The target is [ribosomal protein bS18]-alanine N-acetyltransferase from a Marinimicrobia bacterium.

Target sequence: MLSQYIYQNMNMSRLMIVRAENNHLKDIVNIEGHSFGKPWTYQSFSSEIMNEAGSNWVYVNNNQVKGYLFGWKIDFDYHINNIAVDVLERRKGIAGKMIDNIIFNLNIKNIFLEVSALNTEAIKLYQKIGFKESGVRLKYYHDRSDAILYQMKIK

Starting nanobody, numbered sequentially along the chain: QVQLQESGGGLVQAGGSLRLSCAVSGSIKIIKDMDWYRQAPGKQRELVASLAHNGDTDYADSVKGRFTITRDNAKNTVYLQMNSLKPEDTAVYYCHAYILASDGDGIPDDYWGQGTQVTVSS

The two are predicted to dock like this:
Amino acid sequence: MLSQYIYQNMNMSRLMIVRAENNHLKDIVNIEGHSFGKPWTYQSFSSEIMNEAGSNWVYVNNNQVKGYLFGWKIDFDYHINNIAVDVLERRKGIAGKMIDNIIFNLNIKNIFLEVSALNTEAIKLYQKIGFKESGVRLKYYHDRSDAILYQMKIK
Amino acid sequence: QVQLQESGGGLVQAGGSLRLSCAVSGSIKIIKDMDWYRQAPGKQRELVASLAHNGDTDYADSVKGRFTITRDNAKNTVYLQMNSLKPEDTAVYYCHAYILASDGDGIPDDYWGQGTQVTVSS
């Protein structure tokens, strides 16, 4: 435990994905507000940090949150509930790195997510990372767009 | 099997209040969302209030300020407090939940109650 902490501090440039905690919430809410038309609130993120099934992560560079991955680990499955990357840090593979972190560190077999059919950029990203469409929930979202269900199976 | 059971409907005078309850039972790993829908005669079913797993709520414009959705996670129960009721609120009210069942394939599914009648007299 202590040796891992010391190692992380000495290797400070690249040990960047850590569990989300209350001290990250200000940065998370800021990224969320610039990323979504109906953003989660501070209280919603705080509630998910306290959720028993929650497995929530932040990507930190130079003590600033650059992205986050909120989800539930249930048995060998991970359900992504919210993922975003700072607008200024996009296209640097941060989303993929956070997903890789849960794959390697949590011994999971499947990842599930849902995305609005209107969110074509996110869909392209998920397909590139290795997600496959597994279903559709018709008119699920507030704006009556369909939710496309994606699954990634892990060997 | 997962089951949803509504209660609390009935006949009420305009301006009155009702509180609907919906209890979820059965083999549940997790409840993602819980919502209330309603369907008036000759109309399509419409969303009334939604409550996401993170506590976020949303309401149909016709009920904002009058209806409040809450839930008790320990009881797997969602409530709809309906105040200042109008004859236009007359409908069958359905509980809906998006649930990952214990015997599923890891994919959540939609579950519906049988509905409870709310009738608001003028």

All structures and binding outcomes here are computed predictions, not measurements.

The first mutant carries N54F in the binder's CDR2, where the asparagine rests against target residues W40, S44 and E48. Incorporating N54F is predicted to reduce affinity. The mutant cannot be placed reliably on the target, so the cause is uncertain. Phenylalanine cannot donate a side-chain hydrogen bond, which may matter beside a serine and a glutamate. The starting design remains the current lead.

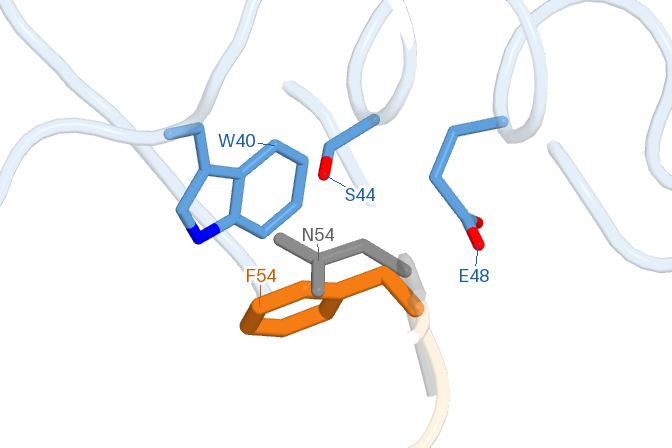
N54F is shown with target W40, S44 and E48, with the old side chain in gray, the new one in orange and target residues in blue. Only one of the repeated predictions is pictured each time, with dashes for its possible hydrogen bonds; the text counts only contacts that most of the models share.

K32S/G106L alters two loops. In CDR1, K32 lies against target W72 and forms a salt bridge with E114, while G106 in CDR3 only grazes target D77, H79 and F112. The pair leaves the binder's predicted hold on the target much looser than the current lead's, with no dependable bound structure. Serine has neither the reach nor the charge to keep the salt bridge, a plausible cost, although this mutant cannot separate the two swaps.

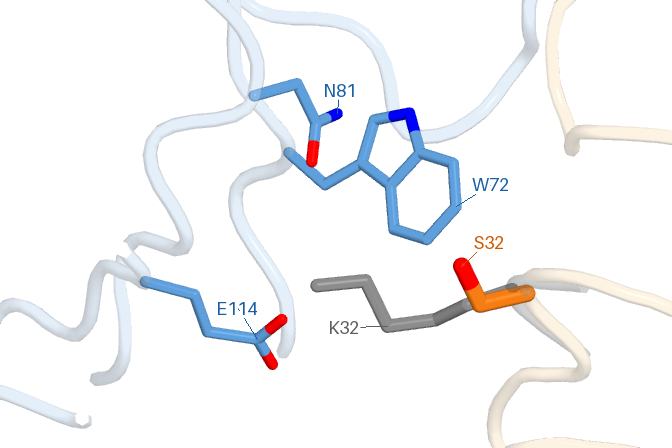
K32S is shown with target W72, N81 and E114, the mutant laid onto the earlier design's pose.

D105P replaces a CDR3 aspartate that makes only glancing contact with target F112. Taken on its own, D105P appears to disfavor binding in the model, and the mutant's placement is uncertain. So faint a contact does not explain the loss. Proline may restrict the backbone in a way that distorts the loop.

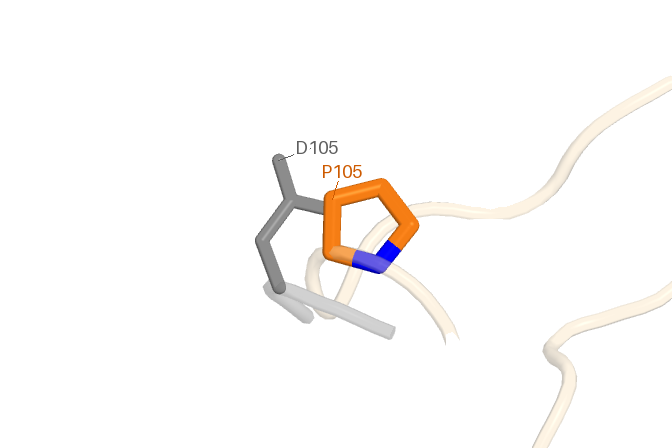
D105P is shown, with no target residue close enough to be drawn.

G106W puts the largest side chain where the binder's glycine skims target D77, H79 and F112. The variant is one to drop, as it is predicted to bind far worse. No trustworthy complex emerges, but the rigid indole may be too bulky for the space between CDR3 and the target's strands.

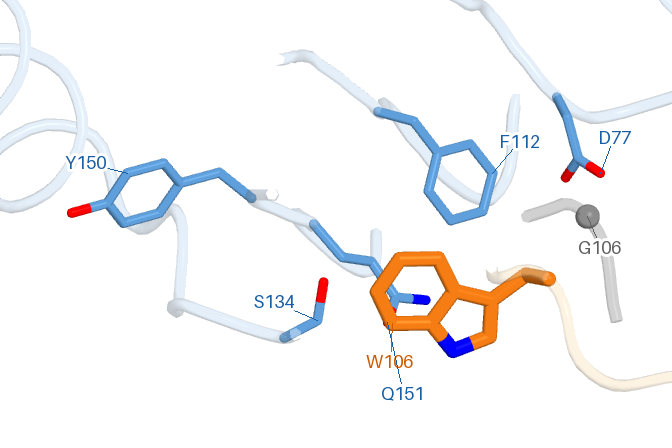
G106W is shown with target D77, F112, S134, Y150 and Q151.

One position along, I107Q replaces an isoleucine that leans on target F112. Incorporating I107Q is expected to boost affinity. The glutamine keeps the F112 contact and adds a hydrogen bond to target S134. It probably suits this patch because its methylenes can cover the aromatic ring while its amide reaches a polar neighbor. This mutant becomes the current lead.

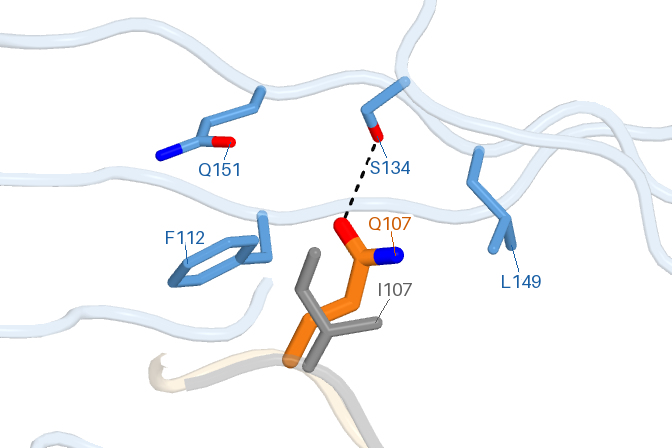
I107Q is shown with target F112, S134, L149 and Q151.

Back in CDR2, H53I exchanges a histidine that sits against target W40, W72 and N81. The swap leaves the modelled grip far looser than that of the current lead, and the binding geometry is unresolved. A flat, polar ring may fit among tryptophans and an asparagine in a way that branched, aliphatic isoleucine cannot.

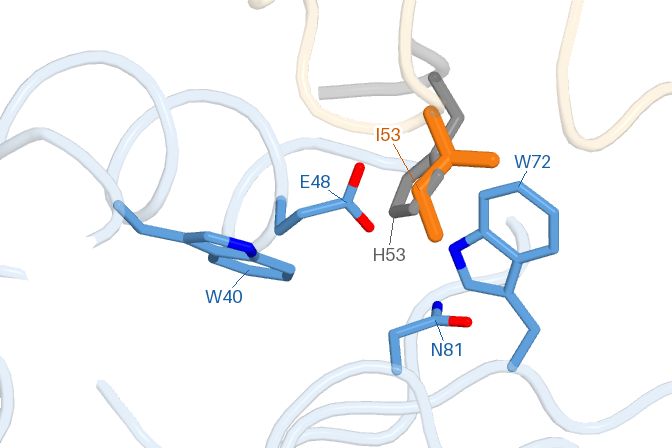
H53I is shown with target W40, E48, W72 and N81.

Q107G removes the binder side chain that covers target F112 and hydrogen-bonds to S134. By itself, Q107G appears to disfavor binding strongly in the prediction. Glycine only brushes target H79 and F112, and a new contact between binder D58 and target H142 does not compensate. Isoleucine and glutamine both cover F112 and both fare better, which suggests that this position needs a side chain of some length. Q107 stays.

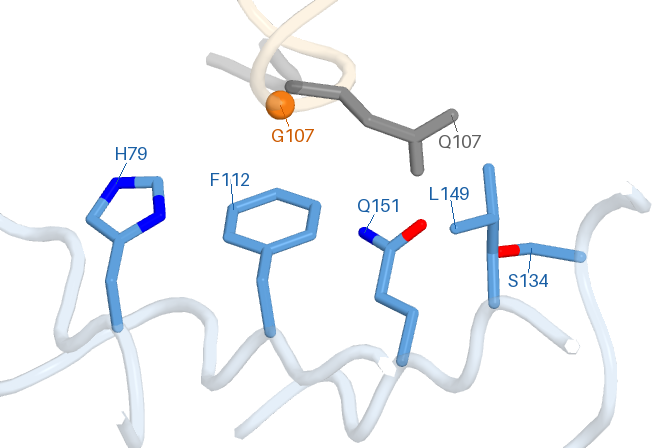
Q107G is shown with target H79, F112, S134, L149 and Q151.

D33E lengthens a CDR1 aspartate that has no persistent contact with the target. The variant is a keeper, predicted to bind better, and becomes the current lead. The glutamate just reaches target R137, while binder P108 loses its packing against target H79. Bringing a negative charge nearer the arginine may help, but no salt bridge appears and the contacts explain little of the gain.

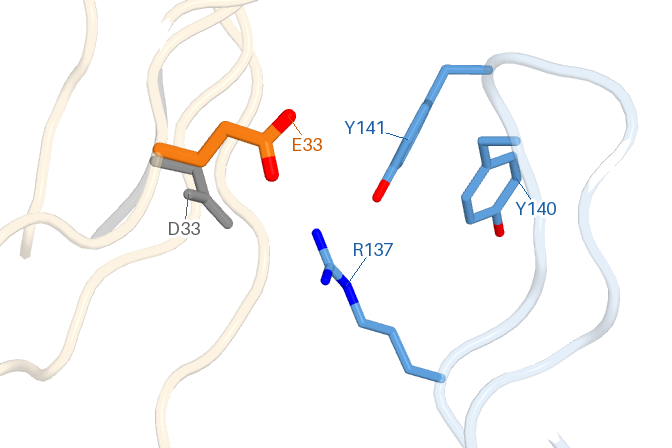
D33E is shown with target R137, Y140 and Y141.

D58S replaces the CDR2 aspartate that forms a salt bridge with target K38. Incorporating D58S is not expected to alter affinity appreciably. The serine lies at the fringe of target K38 and R144, and binder framework residue R45 gains a contact with target Y141. Either the salt bridge is worth little, as is common for solvent-exposed ion pairs, or the new contact offsets its loss. The current lead keeps D58.

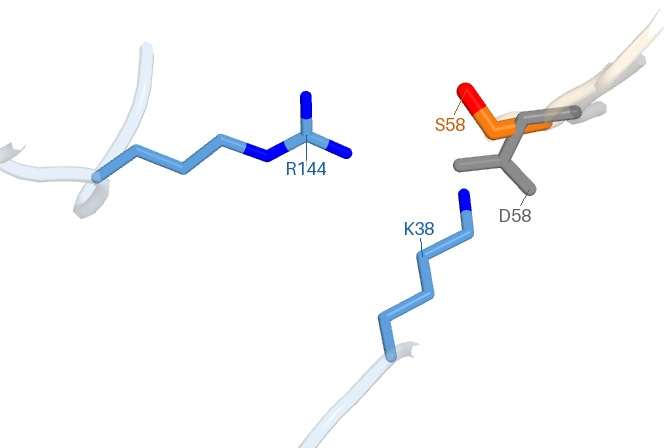
D58S is shown with target K38 and R144.

E33Y/D56I replaces two acidic binder residues: E33, at the edge of target R137, and D56, which hydrogen-bonds to target S44. The pair leaves the computed hold on the target much looser. Yet Y33 lies against target Y140 and hydrogen-bonds to it, I56 meets target K38 and W40, and binder D58 gains packing and a hydrogen bond with target H142. These additions apparently fail to make up for the S44 bond or the lost charges, though neither swap can be blamed individually.

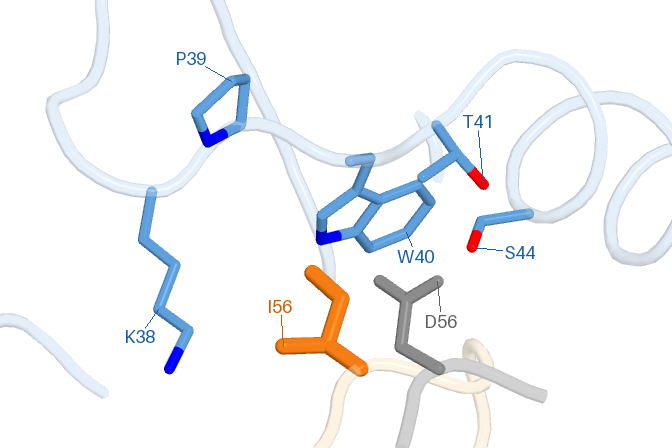
D56I is shown with target K38, P39, W40, T41 and S44.

In I30M/N54W, the outgoing CDR1 isoleucine touches target W72 and I74, and the CDR2 asparagine touches target W40, S44 and E48. Taken together, the swaps appear to favor binding in the model, and both enter the current lead. M30 keeps the same hydrophobic partners. W54 retains the asparagine's neighbors, extends to target N81 and makes a backbone hydrogen bond to S44. Binder D56 gains a hydrogen bond to target T41, while binder H53 gives up contact with target W40, E48 and N81.

The tryptophan thus seems to take over part of the histidine's surface. Since phenylalanine fared worse here, aromatic character alone is unlikely to be enough. The indole's size or polarity may matter, or the gain may come from M30.

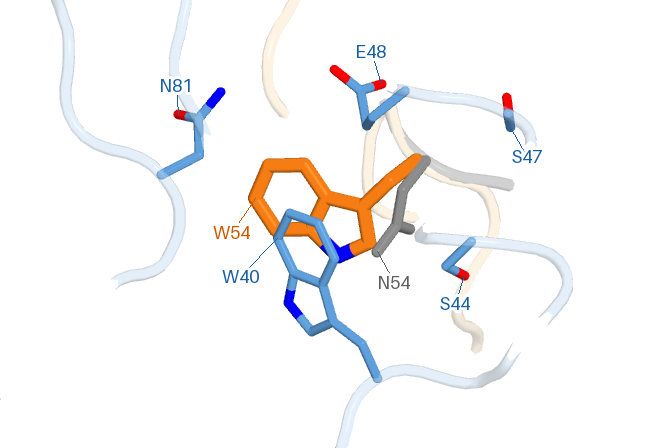
N54W is shown with target W40, S44, S47, E48 and N81.

K29V/L100F changes both sides of a shared contact. In CDR1, K29 lies along target I74 and forms a salt bridge with D75, while L100 in CDR3 meets target I74 and H79. This variant is set aside, with weaker predicted binding. F100 adds target W72 to the leucine's partners, but V29 loses the salt bridge and scarcely reaches I74. Binder M30 also leaves I74, and the contacts of binder D56 and Q107 with target T41 and L149, respectively, are weakened or lost. The missing charge, crowding by the new ring or both could be responsible.

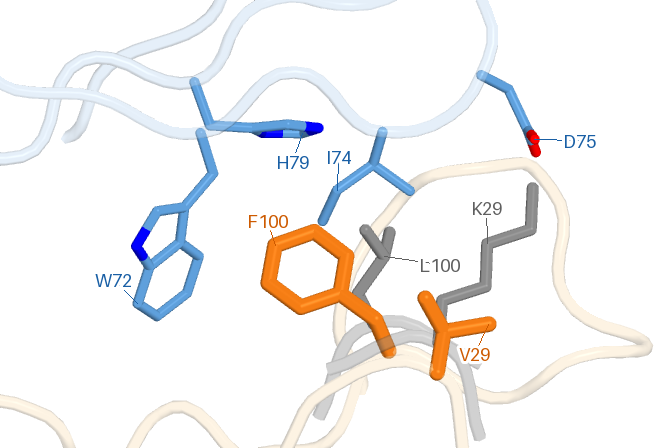
L100F and K29V are shown with target W72, I74, D75 and H79.

P108F replaces a CDR3 proline that is now only marginally in contact with target H79. Incorporating P108F is predicted to boost affinity. The phenylalanine settles against both W72 and H79 of the target, although binder Q107 loses contact with target L149. The likely benefit is that a projecting ring covers an aromatic surface beyond proline's reach. F108 joins the current lead.

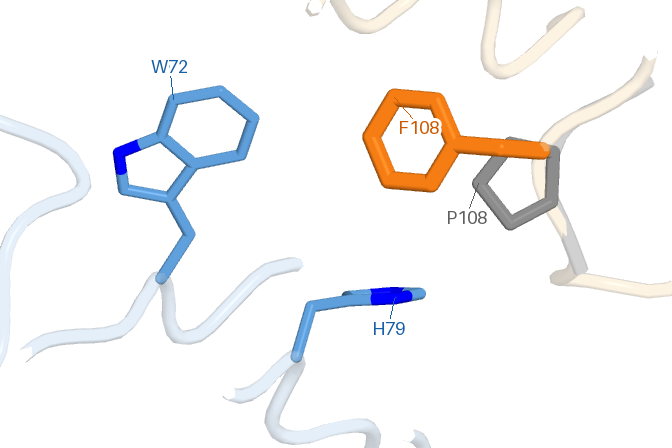
P108F is shown with target W72 and H79.

G106L is now tested alone, at the binder glycine that borders target D77, H79 and F112. It leaves the predicted hold about as it was, and the current lead keeps its glycine. The leucine gains packing against F112, but binder Y98 loses its hydrogen bond and packing with target E114, so the effects may cancel. Leucine seems tolerable where tryptophan was not. This also points to K32S as the likelier liability in K32S/G106L, although the surrounding design has changed since then.

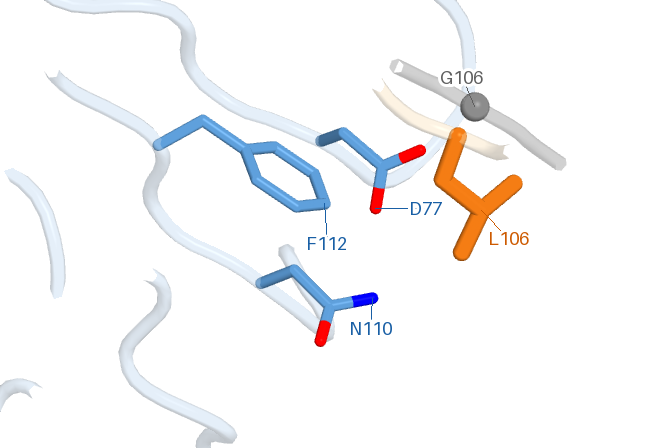
G106L is shown with target D77, N110 and F112.

Y98A/G106S pairs two CDR3 swaps. The tyrosine hydrogen-bonds to target E114 and lies against E114 and R137, while the glycine lightly contacts target D77, H79 and F112. In combination, they appear to disfavor binding in the prediction. S106 hydrogen-bonds to D77 and meets F112, and binder F108 gains a backbone hydrogen bond to R137. However, A98 hardly reaches target R137 and Y140, and binder K32 loses a hydrogen bond to target N81. Removing the tyrosine's ring and hydroxyl is a plausible cause, but it is not tested separately.

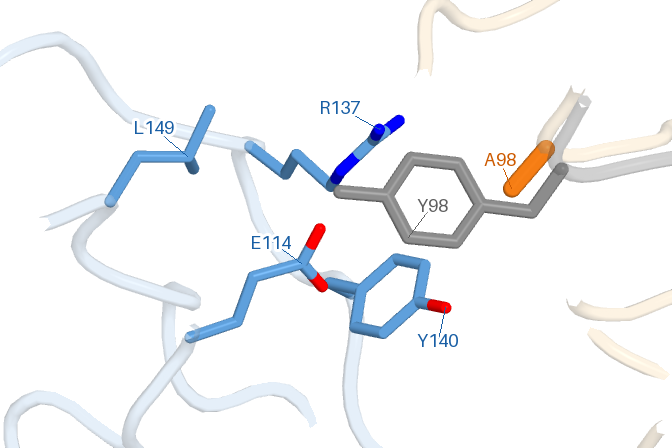
Y98A is shown with target E114, R137, Y140 and L149.

K29Y replaces the binder lysine that runs along target I74 and pairs with D75. The variant is a drop, expected to bind worse than the current lead. Tyrosine preserves the I74 contact and hydrogen-bonds to D75, so the same partners remain but the ion pair is gone. Both mutants lacking K29 fare worse, suggesting that positive charge matters here.

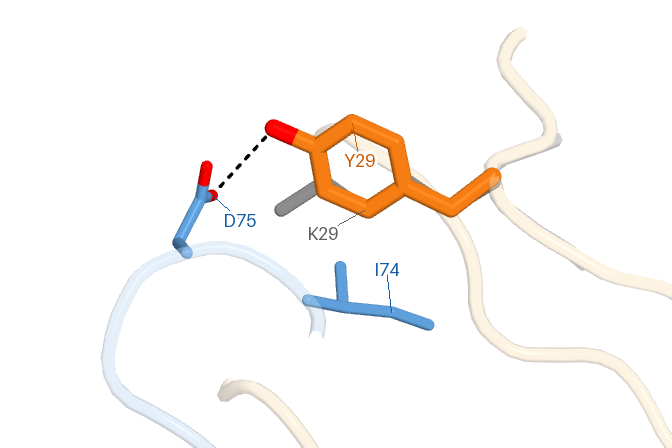
K29Y is shown with target I74 and D75.

The best design overall carries I30M/D33E/N54W/I107Q/P108F. It is predicted to bind far better than the starting nanobody, and its interface is modelled with confidence.

Final sequence: QVQLQESGGGLVQAGGSLRLSCAVSGSIKMIKEMDWYRQAPGKQRELVASLAHWGDTDYADSVKGRFTITRDNAKNTVYLQMNSLKPEDTAVYYCHAYILASDGDGQFDDYWGQGTQVTVSS

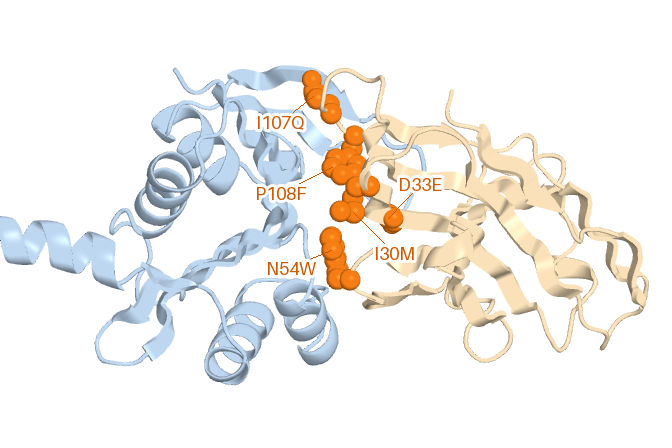
The whole final complex is shown with the target in pale blue, the binder in pale orange and the side chains that differ from the start as orange spheres.

The predictions favor a binder that covers the target's W72, I74 and H79 with hydrophobic and aromatic side chains, supplied here by M30, L100 and F108, with H53 also against W72. Beside them, binder W54 spans target W40, S44, E48, W72 and N81, and D56 hydrogen-bonds to target T41 and S44. Target F112 is best served by glutamine among the residues tried at binder position 107, although the S134 hydrogen bond does not persist in the final model.

Complementary charges complete the interface. Binder K29 pairs with target D75, K32 with E114, and D110 with R137, while binder Y98 contacts both E114 and R137. Glutamate is preferred to aspartate at binder position 33. The pairing of binder D58 with target K38 seems replaceable.

The predictions argue against neutral residues at binder position 29, isoleucine at 53, phenylalanine at 54, proline at 105, tryptophan at 106 and glycine at 107. K32, D56 and Y98 are probably worth keeping, though each was changed only alongside another swap. New contacts bring no predicted gain in several mutants that also give up an existing salt bridge or hydrogen bond.